# Changing a nanobody against Thermococcus acetolactate synthase

The target is acetolactate synthase from Thermococcus, possibly a single domain of it.

Target sequence: MQILEVDLRIPYRERGSVLGPLLSKVSGRIRDIHFHPPDATGMSEVRMELVGSKELIQELKKIVKEGKISFKILSQA

Starting nanobody, numbered sequentially along the chain: EVQLQASGGGLVQPGGSLRLSCAASGITGRLVAMSWYRQAPGKQREVVATIFDGGDTWYQDSVEGRFTISRDMAKNTVYLQMNSLKPEDTAVYFCNANILRGGLQQYWGQGTQVTVSS

In silico complex, binder last:
């Protein structure tokens, strides 16, 4: 198990719908989450710290339709 | 213990307005978001509007421009101002809090009925 920093960059429209699936799929693994306002291009950042592995990133890709996911490993847990 | 008390529902004619309130108490940890959900008979519960801890908001397409979510930080109370109500807005409305405390956890209030009928 690792601590991952995950950045989602998603359009505003997708922002509210992301919260429900996060709660159903990964809620116990979320150590921190921040929803940032949309930038001038209409893209919003959701920044998270998750307990998991790279397989969790595949699950997050199913939640995010039009956005981008990036991640880095912060530590081994 | 986290408790959410929702109120403000009622019967109103199409085009009318209602204001829902949700008072939160017993919060420990960081309040990430508060939302209003609704559930019409025979349908799944759906998110209507959310206000995030930074103050920015999100609305479902079908209510955007008609509903306004707002928050009183001092009272830990969230409001949903519902204007230009339509029969399709008829549902039980639930308030919801997402709180980060060792993980992200959900808390729900009891529902308040909104009925829009001529």
């Amino acid at each position: 198990m690792q601590i991952l920093e995950v950045d989602l960059r998603i359009p505003y429209r997708e922002r509210g719908s992301v919260l429900g699936p996060l709660l159903s799929k990964v809620s116990g693994r979320i150590r921190d989450i921040h929803f940032h306002p949309p930038d001038a291009t209409g893209m919003s950042e959701v920044r998270m710290e998750l307990v998991g592995s790279k397989e969790l990133i595949q699950e997050l890709k199913k939640i995010v339709k039009e956005g981008k996911i990036s991640f880095k490993i912060l530590s081994q847990a | 213990e986290v408790q959410l008390q929702a109120s403000g529902g009622g019967l109103v004619q199409p085009g009318g307005s209602l204001r829902l309130s949700c008072a939160a108490s017993g919060i420990t940890g960081r309040l990430v978001a508060m939302s209003w959900y609704r559930q019409a008979p025979g349908k799944q519960r759906e998110v209507v509007a959310t206000i995030f801890d930074g103050g920015d908001t999100w609305y479902q397409d079908s209510v955007e421009g008609r509903f306004t979510i707002s928050r009183d930080m001092a009272k830990n109370t969230v409001y949903l101002q519902m204007n230009s109500l339509k029969p399709e807005d008829t549902a039980v409305y639930f308030c919801n809090a997402n709180i980060l405390r060792g993980g992200l956890q959900q808390y729900w209030g009891q529902g308040t009925q909104v009925t829009v009928s001529s």

All structures and binding effects here come from computation, not from experiment.

## 1. V32Y and N98L

In the binder's CDR1, V32 rests against the target's I33 and F35, while N98 in CDR3 touches target L23. The mutant carrying V32Y and N98L is predicted to destabilize the complex severely, so the starting design remains the incumbent, the best so far. No reliable binding geometry emerges. Tyrosine may be too large for the space valine fills, though the two changes are not separated here.

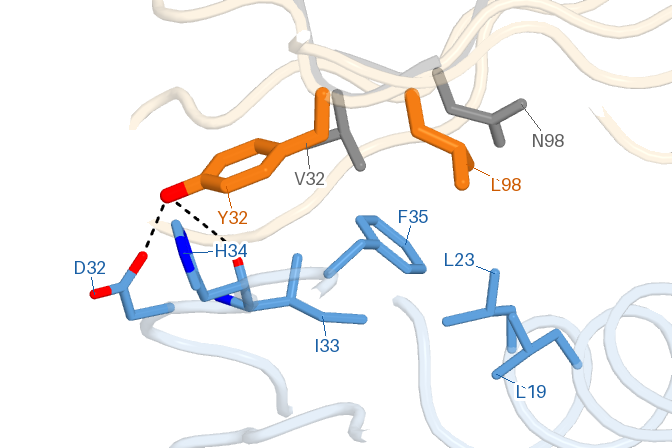
V32Y and N98L near target L23, I33 and F35, with old side chains gray, new ones orange and target residues blue. The close-ups each come from a single predicted structure, whose polar contacts are dashed; the description keeps to bonds found in a majority of the models.

## 2. W58Y, N98L and L100Y

Binder W58, in CDR2, lies against Y12 and G16 of a target helix. In CDR3, N98 meets target L23, and L100 meets strand residues R31 and D32. The three changes are expected to hurt badly and are dropped. The complex cannot be modelled with confidence, so no contacts show which is responsible.

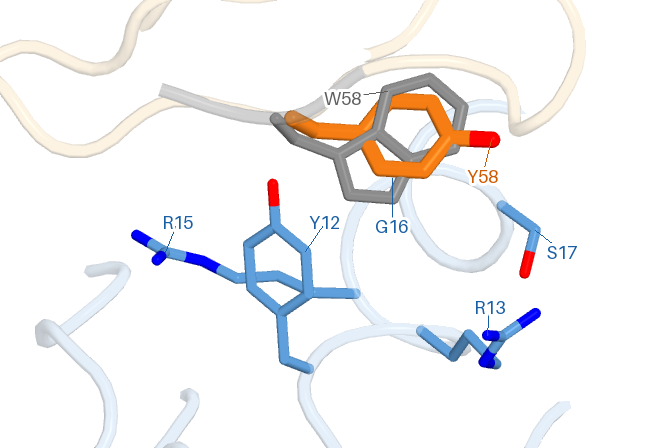
W58Y beside target Y12, R15 and G16.

## 3. F52K, D56L and N98Y

In CDR2, F52 contacts the target's R15 and F35, and D56 forms a salt bridge with R15 while touching P37. N98Y alters the contact with target L23. This mutant is computed to be highly unfavorable, and the incumbent stays. Its placement is uncertain, but electrostatics suggests a reason: R15 loses an acidic partner and gains a positively charged neighbor.

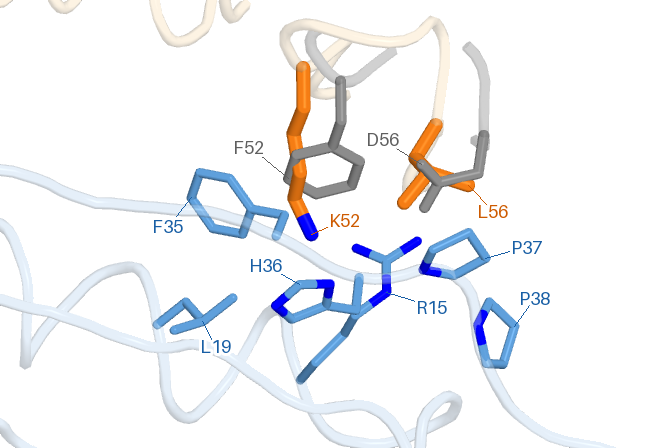
D56L and F52K near target R15, F35 and P37.

## 4. T57D and Q106L

T57 in CDR2 hydrogen-bonds through its backbone to target Y12, and Q106 in CDR3 leans on target L23. Changing both is expected to hurt, and neither change is kept. There is no dependable model to explain why. A backbone bond could in principle survive substitution, and leucine looks a reasonable partner for L23.

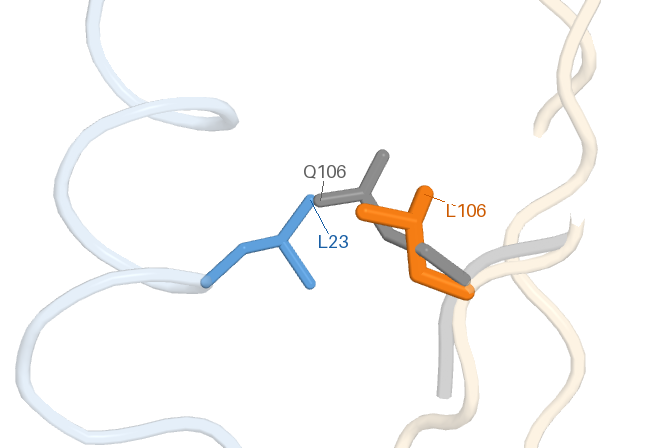
Q106L next to target L23.

## 5. V32R, N98S and L100I

These changes alter the binder's contacts with target I33 and F35 (from V32), L23 (from N98), and R31 and D32 (from L100). The mutant is predicted to destabilize the complex and is set aside. Its binding mode is unresolved. A long, charged arginine plausibly fits poorly where valine meets hydrophobic side chains, although the other changes may contribute.

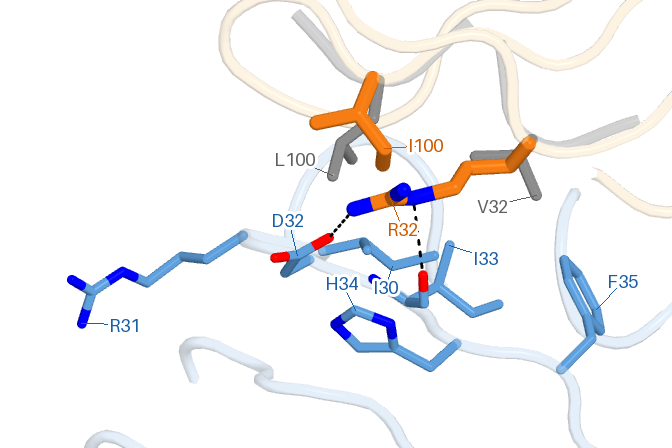
V32R and L100I near target R31, D32, I33 and F35.

## 6. F52I and L100M

The binder's F52 sits against target R15 and F35, and its L100 against R31 and D32. The pair of changes is computed to be unfavorable, leaving the incumbent in place. No trustworthy structure results. Isoleucine is hydrophobic, but may be a poor substitute for a flat ring that can lie against arginine and phenylalanine.

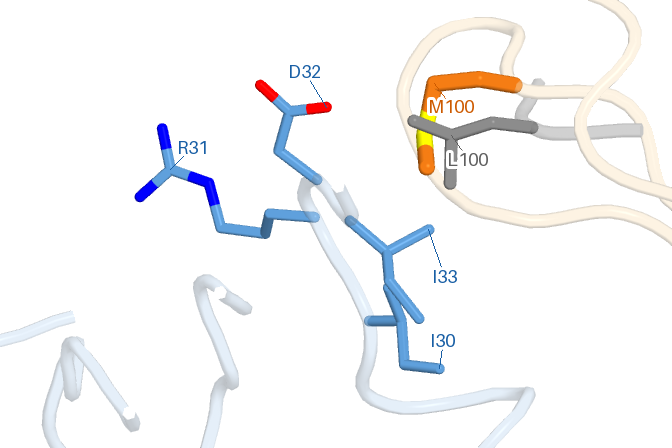
L100M beside target I30, R31, D32 and I33.

## 7. D56Y, L100F and G103D

D56 supplies the salt bridge to target R15 and touches P37. In CDR3, L100 contacts target R31 and D32, and G103 grazes S27 and I30. Together the changes are expected to hurt, so they are discarded.

Y56 hydrogen-bonds to target R15 and the H36 backbone and spreads over P37 and P38. F100 adds target I30, which D103 only brushes. However, binder L104 loses its backbone bond to S27 and its contact with I33, and Q106 leaves L23. The added packing may not repay these losses and the missing salt bridge.

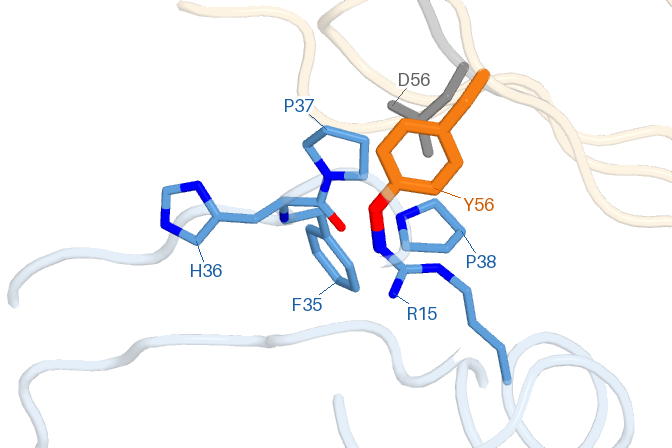
D56Y with target R15, H36, P37 and P38.

## 8. G54K and N98L

G54 in CDR2 has no consistent contact with the target, and N98 touches target L23. This mutant is predicted to stabilize the complex and becomes the incumbent.

L98 still meets L23, K54 skims target F35, H36 and P37, and binder W58 gains contact with R15. Lost are the salt bridge from framework D61 to target R13, the L104 backbone bond to S27, and the Q106 contact with L23. Leucine may suit the hydrophobic L23 better than asparagine does, though K54 could share the credit. N98L also appeared in mutants 1 and 2, which points suspicion at its companions there.

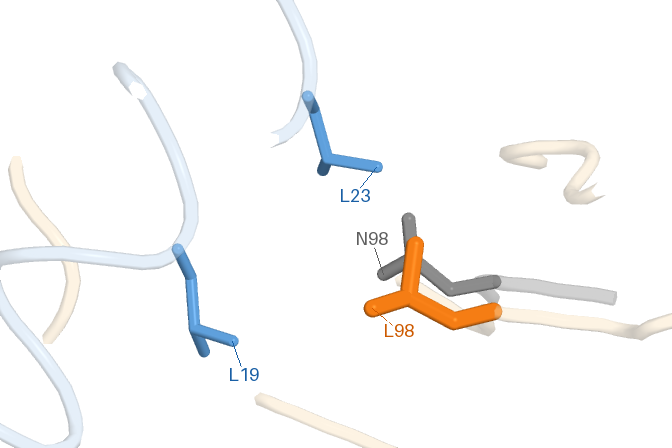
N98L facing target L19 and L23.

## 9. A33L, F52Y and Y59F

A33 in CDR1 makes no lasting target contact. In CDR2, F52 lies on target R15 and F35, and the Y59 backbone hydrogen-bonds to Y12. The combination is expected to help, and all three changes carry forward.

Binder L33 now reaches target L19 and F35, and L98 also picks up L19. Y52 keeps the old ring's partners, while F59 has little contact with Y12. Binder W58 lets go of R15, and L104 of L23. A likely source of the gain is leucine covering hydrophobic surface that alanine cannot reach.

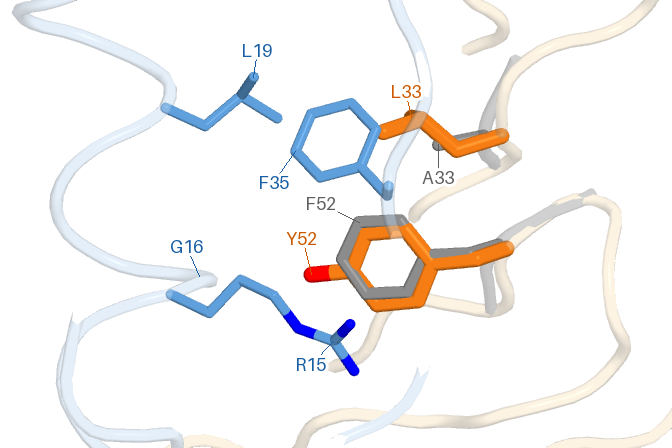
F52Y and A33L near target R15, L19 and F35.

## 10. W58N and L100M

In the incumbent, W58 contacts target Y12 and G16 and hydrogen-bonds to the R13 backbone, while L100 touches target D32. The mutant is computed to be favorable and takes over as incumbent.

N58 hydrogen-bonds to R15 and the Y12 backbone and stays against G16. M100 extends over target I30, D32 and I33, although binder L98 loses its packing with L19 and L23. A small amide seems to suit the helix's polar groups, and flexible methionine may follow the strand more closely. L100M was also in mutant 6, so F52I looks the likelier problem there.

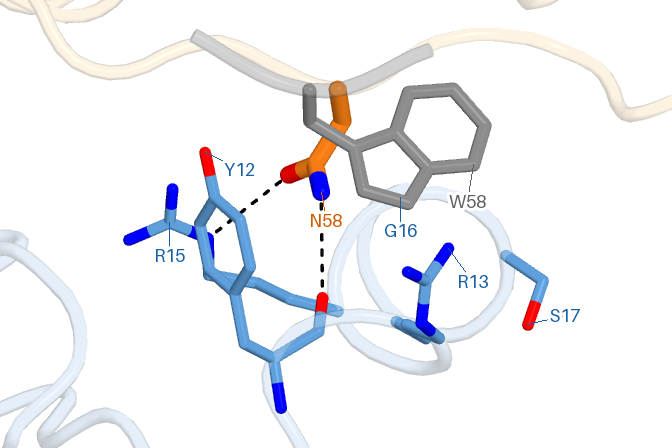
W58N beside target Y12, R15 and G16.

## 11. Y52I and L104Y

Binder Y52 contacts target R15 and F35, and L104 in CDR3 touches I30 in a target loop. These changes are predicted to destabilize the complex greatly and are not retained. The binder finds no convincing position. As in mutant 6, isoleucine removes the ring at 52, though the bulk of Y104 may also matter.

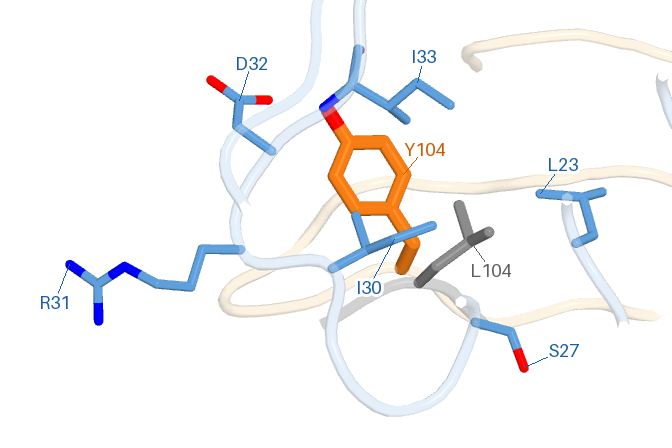
L104Y near target S27, I30 and I33.

## 12. R30N and L104E

R30 in CDR1 forms a salt bridge with target D32 and hydrogen-bonds to the target's I33 backbone. L104 rests on target I30. The mutant is computed to be about neutral, so the incumbent is kept.

N30 has no persistent contact. E104 hydrogen-bonds to target S27 and the backbones of G28 and I30, packing against those residues too. Binder T50 gains target L19, and D56 gains Y12. The new interactions may offset those lost with the arginine.

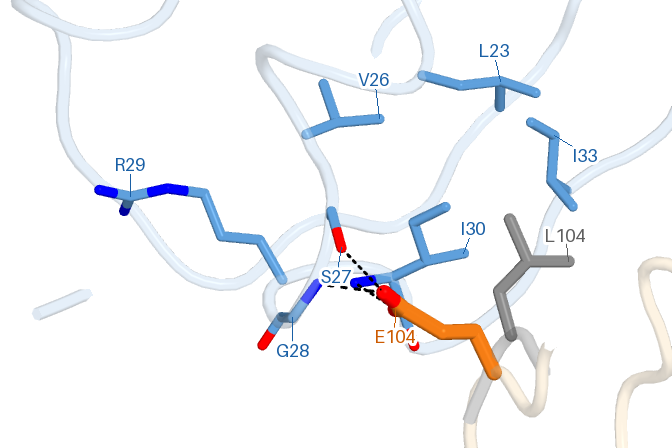
L104E with target S27, G28 and I30.

## 13. Y52Q and K54N

Within CDR2, Y52 lies against target R15 and F35, and K54 now packs against P37. Replacing both is expected to hurt considerably, and the incumbent stands. No reliable arrangement is found. Glutamine probably cannot supply the ring's broad face, but the part played by N54 is unknown.

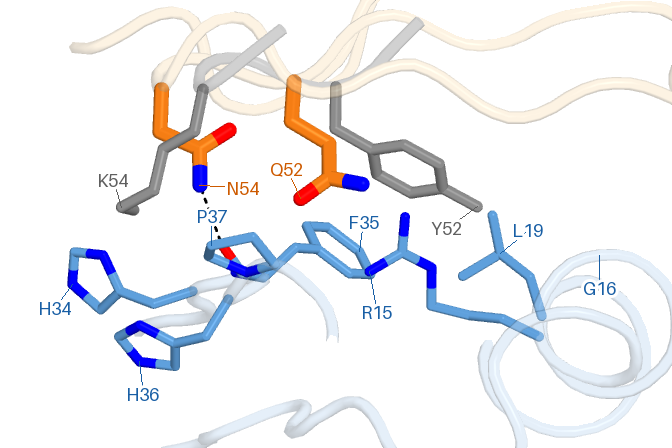
Y52Q and K54N near target R15, F35 and P37.

## 14. Y52F and M100L

Both changes restore starting residues, at Y52, which touches target R15 and F35, and at M100, which spans target I30, D32 and I33. The reversal is computed to be unfavorable and is not adopted.

F52 keeps the same partners, but L100 reaches only R31 and D32, and binder N58 slips off G16. Binder K54 gains a hydrogen bond to H36, and L98 and L104 regain L23. Losing methionine's hydrophobic contacts is a plausible cause, although the tyrosine hydroxyl may count as well.

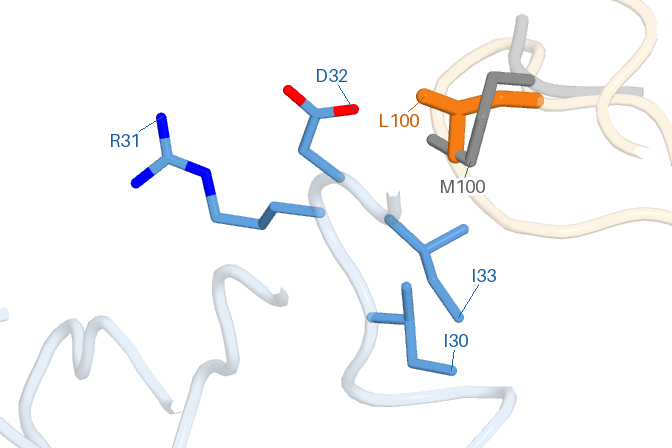
M100L beside target I30, R31, D32 and I33.

## 15. R30S and Y52K

Binder R30 holds target D32 and the I33 backbone, and Y52 covers R15 and F35. The mutant is predicted to destabilize the complex strongly, so it is dropped. Its geometry is uncertain. Since mutant 12 gives up R30 at little net cost, suspicion falls on lysine, which removes the ring and puts positive charge near R15.

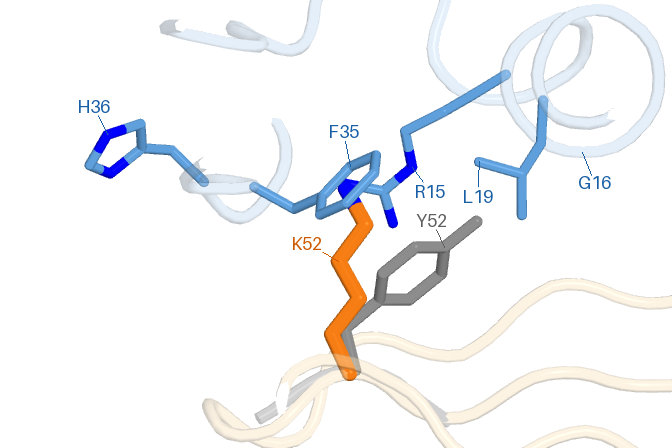
Y52K near target R15 and F35.

## 16. Y52N, D56A and L98T

Y52 contacts target R15 and F35, D56 pairs with R15 and touches P37, and L98 only grazes L23. The three changes are computed to be very unfavorable, and none is kept. No credible complex is obtained. Stripping both the ring and the acid from around R15 probably matters more than altering the marginal contact at 98.

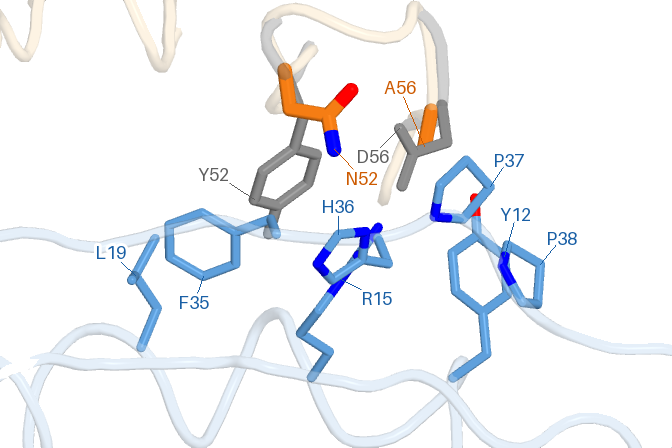
Y52N and D56A near target R15, F35 and P37.

## 17. Y52N and L104M

Here D56 stays, while the changes replace Y52, against target R15 and F35, and L104, against target I30. This mutant is expected to hurt a great deal, and the incumbent is unchanged. Again the binder cannot be placed reliably. Leucine to methionine is a mild substitution, which makes the missing ring the likelier cause.

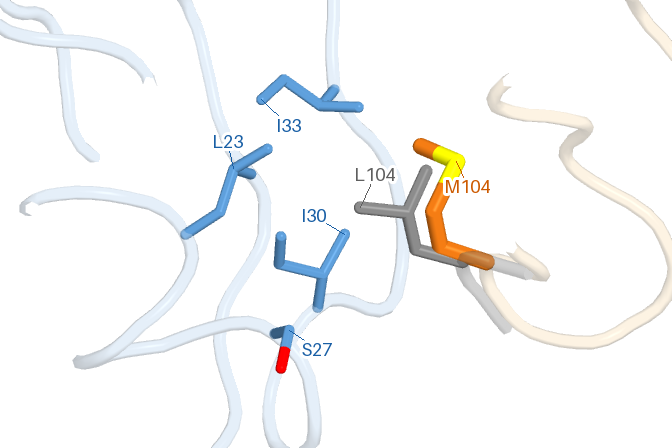
L104M near target S27, I30 and I33.

## What this target wants

The best design is mutant 10, which carries A33L, F52Y, G54K, W58N, Y59F, N98L and L100M. Its interface is modelled with confidence, and it is predicted to bind far better than the start.

Final sequence: EVQLQASGGGLVQPGGSLRLSCAASGITGRLVLMSWYRQAPGKQREVVATIYDKGDTNFQDSVEGRFTISRDMAKNTVYLQMNSLKPEDTAVYFCNALIMRGGLQQYWGQGTQVTVSS

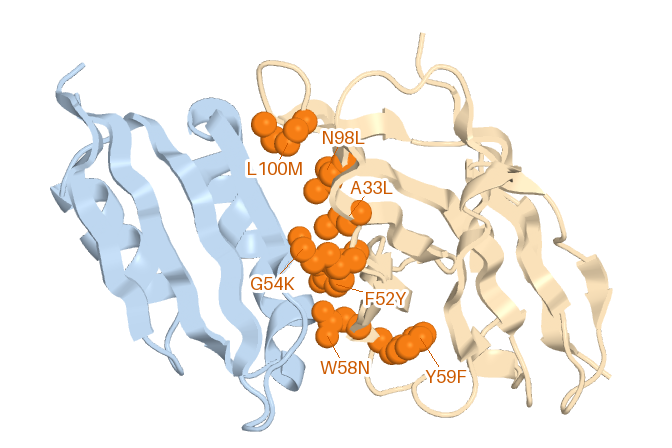
The whole final complex, with the target pale blue, the binder pale orange and side chains that differ from the start as orange spheres.

The predictions favor an aromatic ring at binder position 52, against target R15 and F35. Every mutant with isoleucine, lysine, glutamine or asparagine there fares worse, although each has other changes too. Around the same arginine, they favor aspartate at 56 for the salt bridge and a small hydrogen-bonding residue such as asparagine at 58. The backbone of binder T57 holds target Y12, and K54 rests on P37.

On the hydrophobic surface, the favored binder residues are compact valine at 32 against target I33 and F35, leucine at 33 against L19 and F35, and methionine at 100 across I30, D32 and I33. At the edges, binder R30 pairs with target D32 and L104 touches I30, but asparagine and glutamate together can replace them with little predicted change.

The predictions argue against losing the ring at 52, removing the acid at 56, or putting a large or charged side chain at 32. Because the changes always come in groups, these preferences are inferences about individual positions.